# Mutating a helical minibinder against a PRC-barrel protein

This site posed a mixed chemical problem: a loop with hydrophobic isoleucine and phenylalanine side chains lay among positively charged lysines and arginines, so a binder had to accommodate both grease and charge. The target was a PRC-barrel domain-containing protein from candidate phyla bacteria, possibly a single domain of it. All structures and binding outcomes were computed, with no experimental support.

Target sequence: MHVRLSSSLGLPVVEKNDDHVIGIISGILINPDSGKIEGFYVKAPGLMANGDLFFSALDTVKWGTRVSIQDREVLSPANDRIRLKEILEDPRTVLGQKVFYENGKKLGICRDVQFDTDKMIMTWIFPKKIFRWGMAIPAKEIKEIKKDKVIVRDPKITKKVEEESIDPVETLEKITDPKIVRPG

Starting binder: NEEFMRQAVEYLVQLMRDLLPDNPDLEAIIEQFREEAKDAETLDELDDLFMDIMEENGVSAQDLYDYIDAQ

In silico complex, binder last:
């Protein structure tokens, strides 16, 4: 299923087969080279009073009105994970970066993303200007993520990915059906 | 429409005052913005003008949006 980060922030985090809320989703970690979701940040003051905990995207059991994880022991500070050191130090966060077309036209600041909760990959970015959201940009149209900006090609599919009213089946068919998936 | 554009200009001027309170040239920066804003035909053009002026005066886009979101 495809969800926006903005609608995912504040979602309750629960253990598998448990109704007890242990924290809330507070952030996402995106690999800028692959667009994969490395994992999610969690505010869980009952477990750690200061700072956020983190769980790998691979430890997600189900994404819905709640986010279920394998168990609370998969939560630990991201800084304790040696595999994440390079990504955590990478200024290419995607979120918060300026977004430009190749010709230098400003599209705004990336203030939201959409990701596939099954594949754990970023699918869209959402530039925002002060008074409006810009056009949604498919992640496959990102040409390059630099330290200070994201450069995108002119999107051939520039439909606004809006209001979570998008039909996930239709979007998946365009992206995942080998007959309609385009290289590059 | 002109009323939405006028309201947008005044909102952006207030952001300039909020984010550049100690800049000795603040009133000149605001006057530059008001004068150049007369040529803006869309909110996008006004946004781009504002963002350029703020970056020239040391306010990054990220700091600006962090301020807006904190309101």
């Amino acid at each position: 299923m495809h969800v926006r980060l903005s609608s995912s922030l504040g979602l309750p985090v629960v253990e598998k087969n448990d109704d007890h809320v242990i924290g809330i989703i507070s952030g996402i970690l995106i690999n800028p080279d692959s667009g994969k979701i490395e994992g999610f940040y969690v505010k869980a003051p009952g477990l750690m009073a200061n700072g956020d905990l983190f769980f790998s995207a691979l430890d997600t059991v189900k994404w819905g009105t709640r986010v279920s994880i394998q168990d609370r022991e998969v939560l630990s500070p991201a800084n304790d994970r040696i595999r994440l050191k390079e990504i955590l130090e990478d200024p290419r966060t995607v979120l918060g970066q300026k977004v430009f077309y190749e010709n230098g036209k400003k599209l705004g600041i990336c203030r939201d993303v959409q990701f596939d909760t099954d594949k754990m990959i970023m699918t869209w970015i959402f530039p925002k200007k002060i008074f409006r959201w810009g056009m949604a940009i498919p992640a496959k149209e990102i040409k390059e993520i630099k330290k200070d900006k994201v450069i995108v090609r002119d999107p051939k599919i520039t439909k606004k990915v809006e209001e979570e009213s998008i039909d996930p089946v239709e979007t998946l068919e365009k992206i995942t059906d080998p007959k309609i998936v385009r290289p590059g | 429409n002109e009323e939405f554009m006028r309201q947008a200009v005044e909102y952006l001027v207030q952001l300039m005052r909020d984010l550049l309170p100690d800049n000795p040239d603040l009133e000149a920066i605001i006057e530059q913005f008001r004068e150049e804003a007369k040529d803006a035909e869309t909110l996008d053009e006004l946004d781009d003008l504002f963002m350029d002026i703020m970056e020239e005066n040391g306010v990054s886009a990220q700091d600006l949006y962090d301020y807006i979101d904190a309101q």

Residues numbered up to 71 below belong to the binder, and all higher numbers to the target. Each variant was made from, and compared with, the best design so far.

## 1. D47Y and D48E

In this binder, D47Y with D48E sharply reduced predicted binding. In helix 3, Asp47 had touched target Lys129 and Ile130 and hydrogen-bonded to the Ile130 backbone, while Asp48 paired with Lys129. The variant could not be placed reliably. Tyrosine may have been too bulky, but the two effects were inseparable.

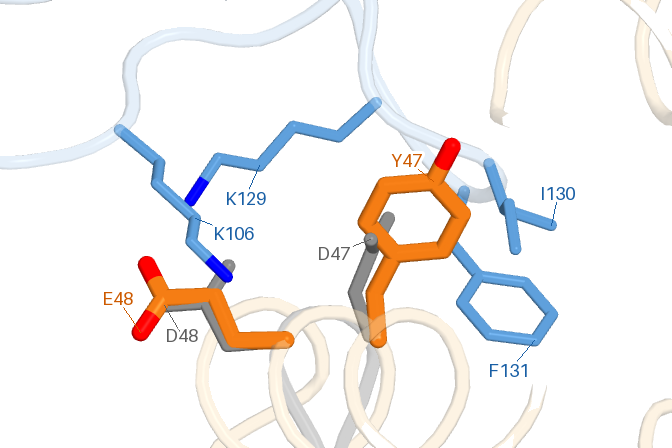
D47Y and D48E overlaid on the earlier pose near target Lys106, Lys129, Ile130 and Phe131, with old side chains gray, new ones orange and target residues blue. Dashes in these pictures mark polar contacts in a single prediction; only those that persist from model to model count as bonds in the text.

## 2. D47V and Y65A

Against the target, the D47V/Y65A variant was predicted to perform far worse, and its pose was uncertain. Tyr65 in helix 4 had lain against Ile109, Arg111, Lys129 and Ile130 and hydrogen-bonded to the loop backbone. Alanine could hardly fill that space, and valine lacked the polar group of Asp47.

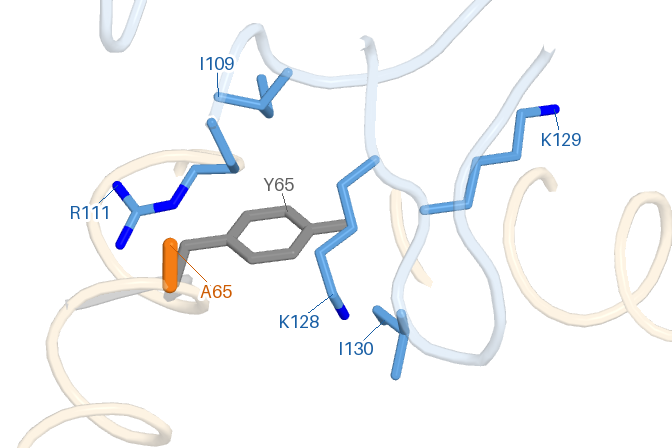
Y65A overlaid on the earlier pose near target Ile109, Arg111, Lys128, Lys129 and Ile130.

## 3. D44N and F50A

After D44N and F50A, the binder was expected to bind more loosely. In helix 3, Asn44 replaced a salt bridge to Arg132 with hydrogen bonds to Lys129 and Arg132, and Ala50 only grazed Ile130, which phenylalanine had contacted firmly. The pose shifted: Leu15 reached Ile130 and Asp47 reached Phe131, but Tyr65 lost Ile130.

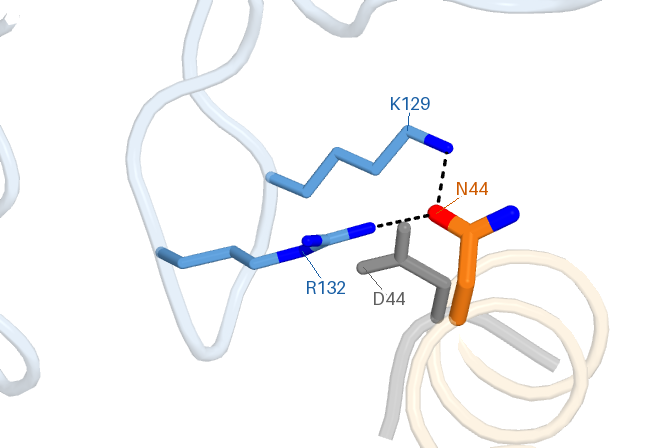
D44N beside target Lys129 and Arg132.

## 4. A8N and V13I

The modelled grip of the A8N/V13I variant loosened. In helix 1, Asn8 touched Phe131 as alanine had, and position 13 made no lasting target contact either way. The contacts left the loss unexplained, though a polar amide may suit that ring poorly.

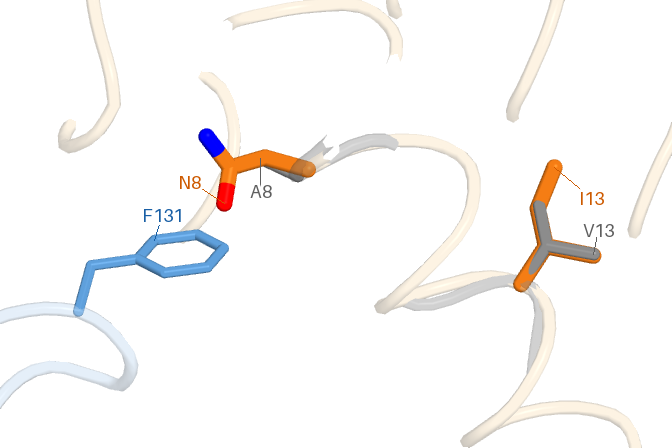
A8N and V13I with target Phe131, the old binder overlaid on the new pose.

## 5. D47S and D69E

With D47S and D69E introduced, predicted affinity rose, and both were carried forward. Ser47 gave up the backbone hydrogen bond and Lys129 contact but nestled against Ile130 and Phe131. In helix 4, Glu69 kept the Arg111 salt bridge and added one to Lys128, plausibly through its longer reach. Asp48 also met Lys106.

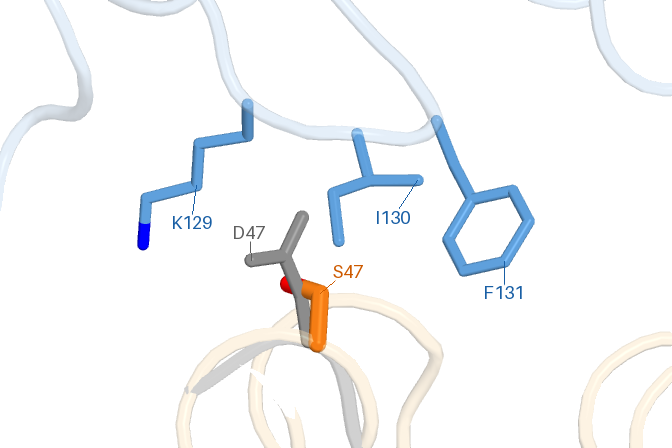
D47S near target Lys129, Ile130 and Phe131, the old binder overlaid on the new pose.

## 6. Q62F and L64A

Predicted affinity was about unchanged by Q62F and L64A, and neither was kept. In helix 4, Phe62 rested on Gly96, which glutamine had only brushed, while Ala64 lost a faint Ile130 contact. Ser47 traded Phe131 for a hydrogen bond to the Ile130 backbone, and Ile68 contacted Ile130. Gains and losses may have cancelled.

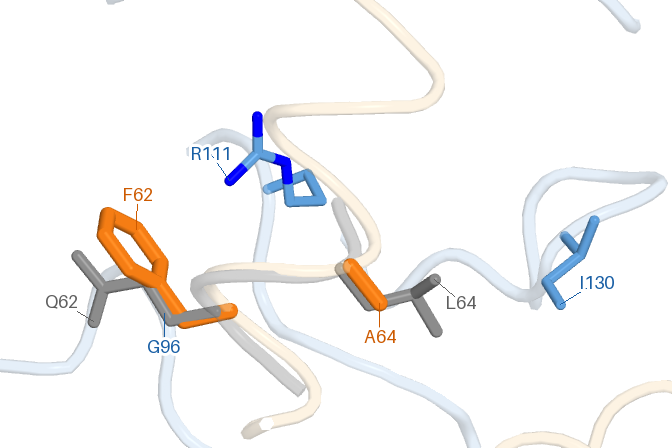
Q62F and L64A near target Gly96, Arg111 and Ile130.

## 7. F4E and F50I

In this binder, F4E with F50I boosted predicted binding, and both were retained. Position 4 in helix 1 had no stable target contact before or after, and Ile50 only skimmed Ile130. Ser47 left Phe131 and hydrogen-bonded to the Ile130 backbone, while Ile68 replaced Met51 against Ile130. Similar adjustments had brought no net gain in variant 6, so the cause remained unclear.

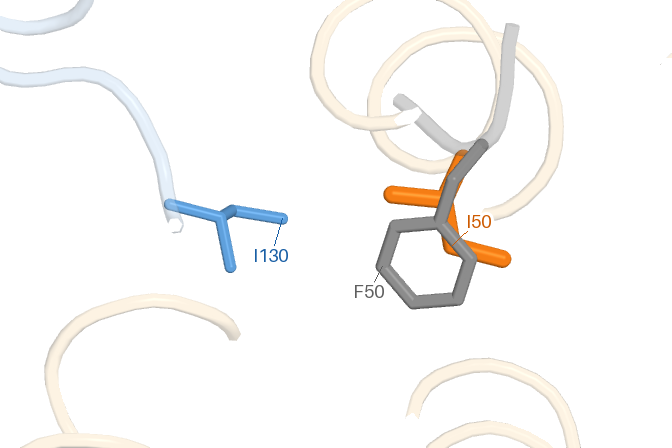
F50I beside target Ile130.

## 8. Y11W and E69W

The Y11W/E69W variant was predicted to perform far worse than the best design so far. Trp11 kept tyrosine's Phe131 contact and reached Ile130, which Leu12 lost. Trp69 still lay against Arg111 and Lys128 but could form neither salt bridge, a likely cost that the larger rings did not repay.

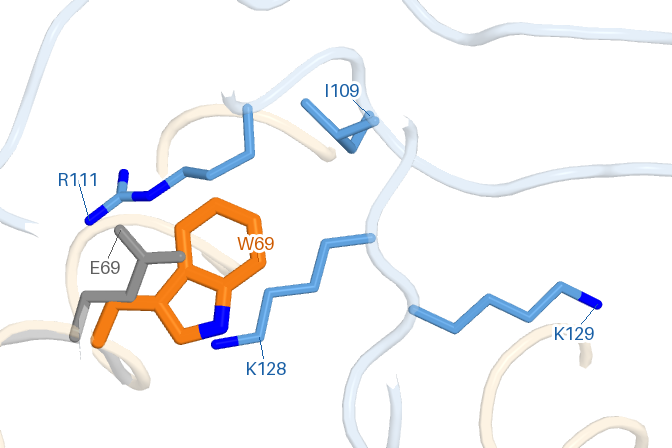
E69W near target Ile109, Arg111, Lys128 and Lys129, the old binder overlaid on the new pose.

## 9. M51E and Q62N

After M51E and Q62N, the binder was expected to bind much more tightly, and both were carried forward. In helix 3, Glu51 exchanged methionine's Ile109 contact for a salt bridge to Lys106, which Asp48 no longer touched. Where glutamine had made only glancing contacts, Asn62 sat against Gly96 and hydrogen-bonded to its backbone and to Arg111. Either polar gain could have driven the improvement.

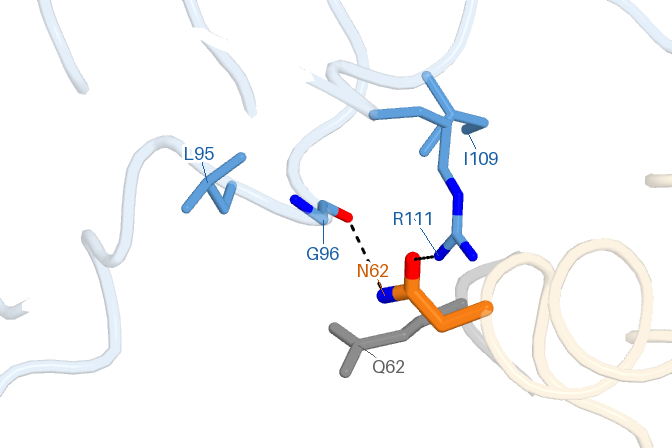
Q62N near target Leu95, Gly96, Ile109 and Arg111.

## 10. N62Q and E69K

The computed grip of the N62Q/E69K variant loosened. Gln62 still touched Gly96 but lost asparagine's hydrogen bonds, suggesting that the longer side chain misplaced the amide. Lys69 forfeited the salt bridges and brought positive charge near Arg111, which it scarcely contacted.

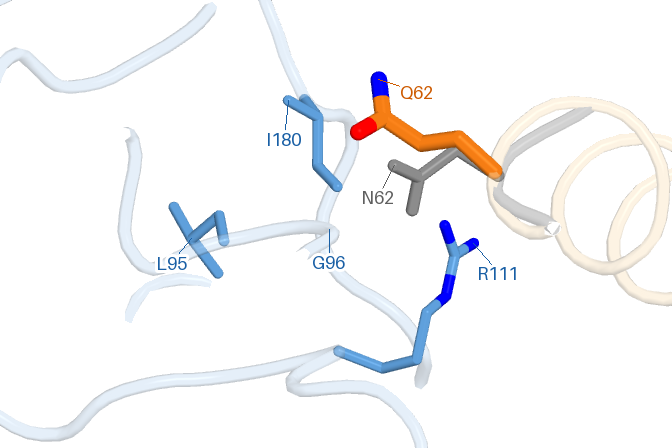
N62Q near target Leu95, Gly96, Arg111 and Ile180, the old binder overlaid on the new pose.

## 11. D44W and N62T

With D44W and N62T introduced, predicted affinity fell steeply. Trp44 spread over Lys129, Arg132 and Gly134 but surrendered the Arg132 salt bridge. Thr62 only brushed Gly96 and Arg111, without hydrogen bonds. The added surface apparently could not replace those polar interactions.

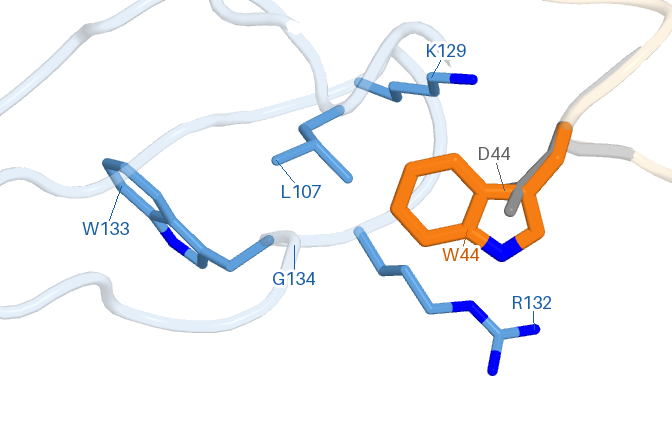
D44W near target Leu107, Lys129, Arg132, Trp133 and Gly134, the old binder overlaid on the new pose.

## 12. L12Q and D44L

L12Q with D44L left predicted affinity greatly diminished, and no dependable pose emerged. Leu12 in helix 1 had contacted Ile130 and Phe131, and Asp44 had paired with Arg132. The variant plausibly mismatched both sites, making a hydrophobic position polar and a charged one greasy.

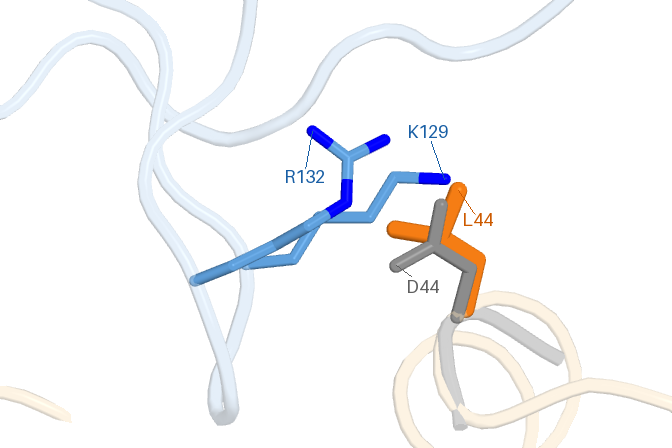
D44L overlaid on the earlier pose near target Lys129 and Arg132.

## 13. S47T and N62T

In this binder, S47T with N62T strongly reduced predicted binding. Thr47 touched Lys129 and Ile130 but lost serine's backbone hydrogen bond, perhaps because its methyl group turned the hydroxyl away. Thr62 again lacked asparagine's hydrogen bonds, so position 47 could not be blamed alone.

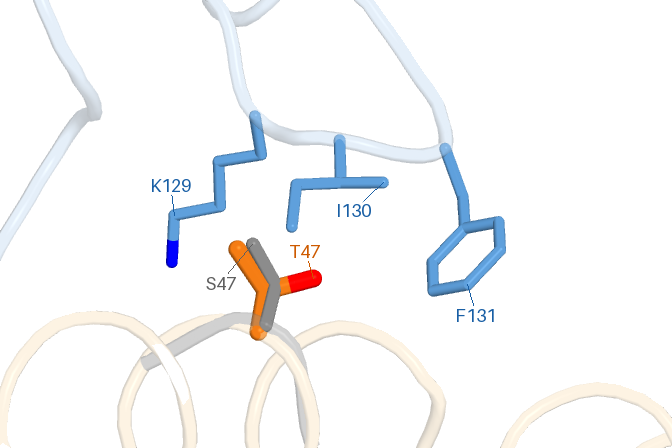
S47T near target Lys129, Ile130 and Phe131, the old binder overlaid on the new pose.

## 14. A8L and L12E

Against the target, the A8L/L12E variant was predicted to perform far worse. Leu8 kept alanine's Phe131 contact without finding new partners. Glu12 retained Phe131 but lost Ile130, and a carboxylate against this hydrophobic pair was probably costly to strip of water.

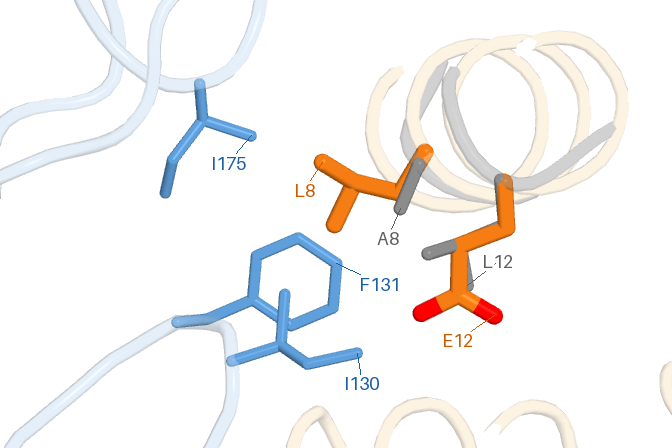
L12E and A8L near target Ile130, Phe131 and Ile175, the old binder overlaid on the new pose.

## 15. D48Q and D66S

After D48Q and D66S, the binder was expected to bind far more loosely. Gln48 lost the Lys129 salt bridge and only grazed Lys106. In helix 4, Ser66 reduced the Arg111 salt bridge to a hydrogen bond. Asp44 paired with Lys129, but Ser47 and Asn62 lost their hydrogen bonds to the target backbone, suggesting that the acids had also helped seat the helices.

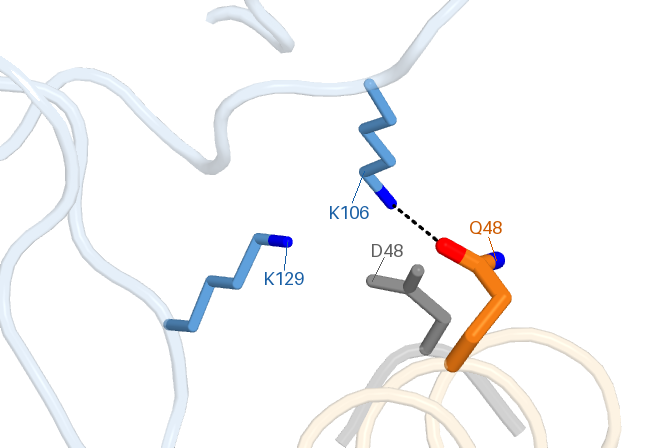
D48Q near target Lys106 and Lys129.

## 16. D48H and E69M

The modelled grip of the D48H/E69M variant loosened greatly. His48 rested against Lys106 instead of pairing with Lys129, and Met69 kept only faint contact with Arg111 and Lys128. Asp44 again bridged to Lys129, and Ser47 lost its backbone hydrogen bond. Removing two acids from this basic surface was the likely cost.

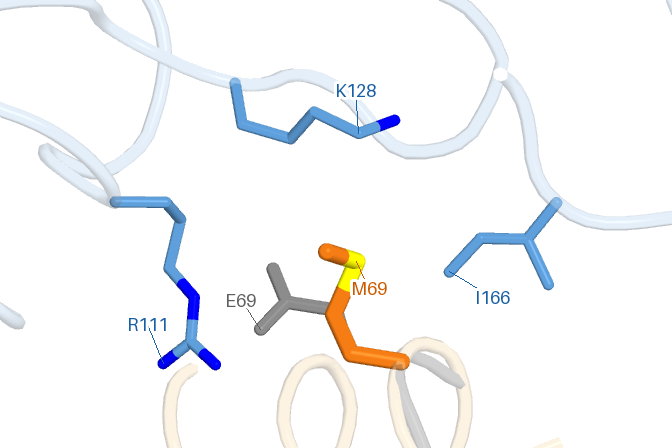
E69M near target Arg111, Lys128 and Ile166, the old binder overlaid on the new pose.

## What the predictions favor

Variant 9 was the best overall, combining F4E, D47S, F50I, M51E, Q62N and D69E. Its interface was modelled confidently, and its predicted binding far exceeded that of the start.

Final binder: NEEEMRQAVEYLVQLMRDLLPDNPDLEAIIEQFREEAKDAETLDELSDLIEDIMEENGVSANDLYDYIEAQ

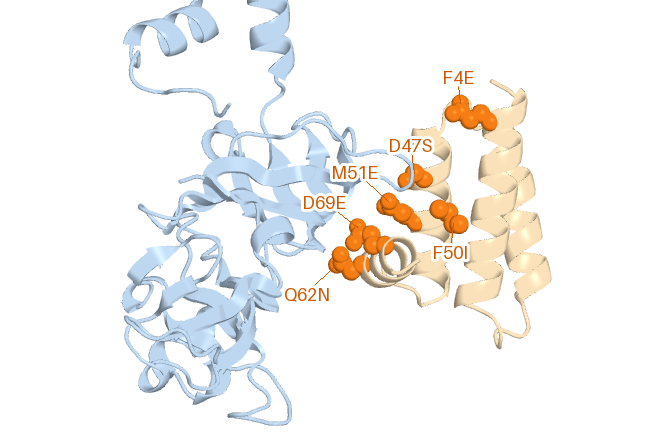
The final complex, with the target pale blue, the binder pale orange and side chains that differ from the start as orange spheres.

Because mutations came in pairs, individual preferences remained inferences. The predictions favored a largely hydrophobic cradle for target Ile130 and Phe131, built from binder Ala8, Tyr11, Leu12, Leu43, Tyr65 and Ile68, with Ala61 against Ile109.

Around it, they favored acids facing the target's bases: Asp44 at Arg132, Asp48 at Lys129, Glu51 at Lys106, Glu55 at Lys98, Asp66 at Arg111, and Glu69 between Arg111 and Lys128. Short polar side chains suited the exposed backbone, with Ser47 at Ile130 and Asn62 at Gly96.

The predictions argued against neutralizing or reversing the acids at 44, 48, 66 and 69, making Leu12 polar, truncating Tyr65, or placing bulky or branched residues at 47 and threonine at 62.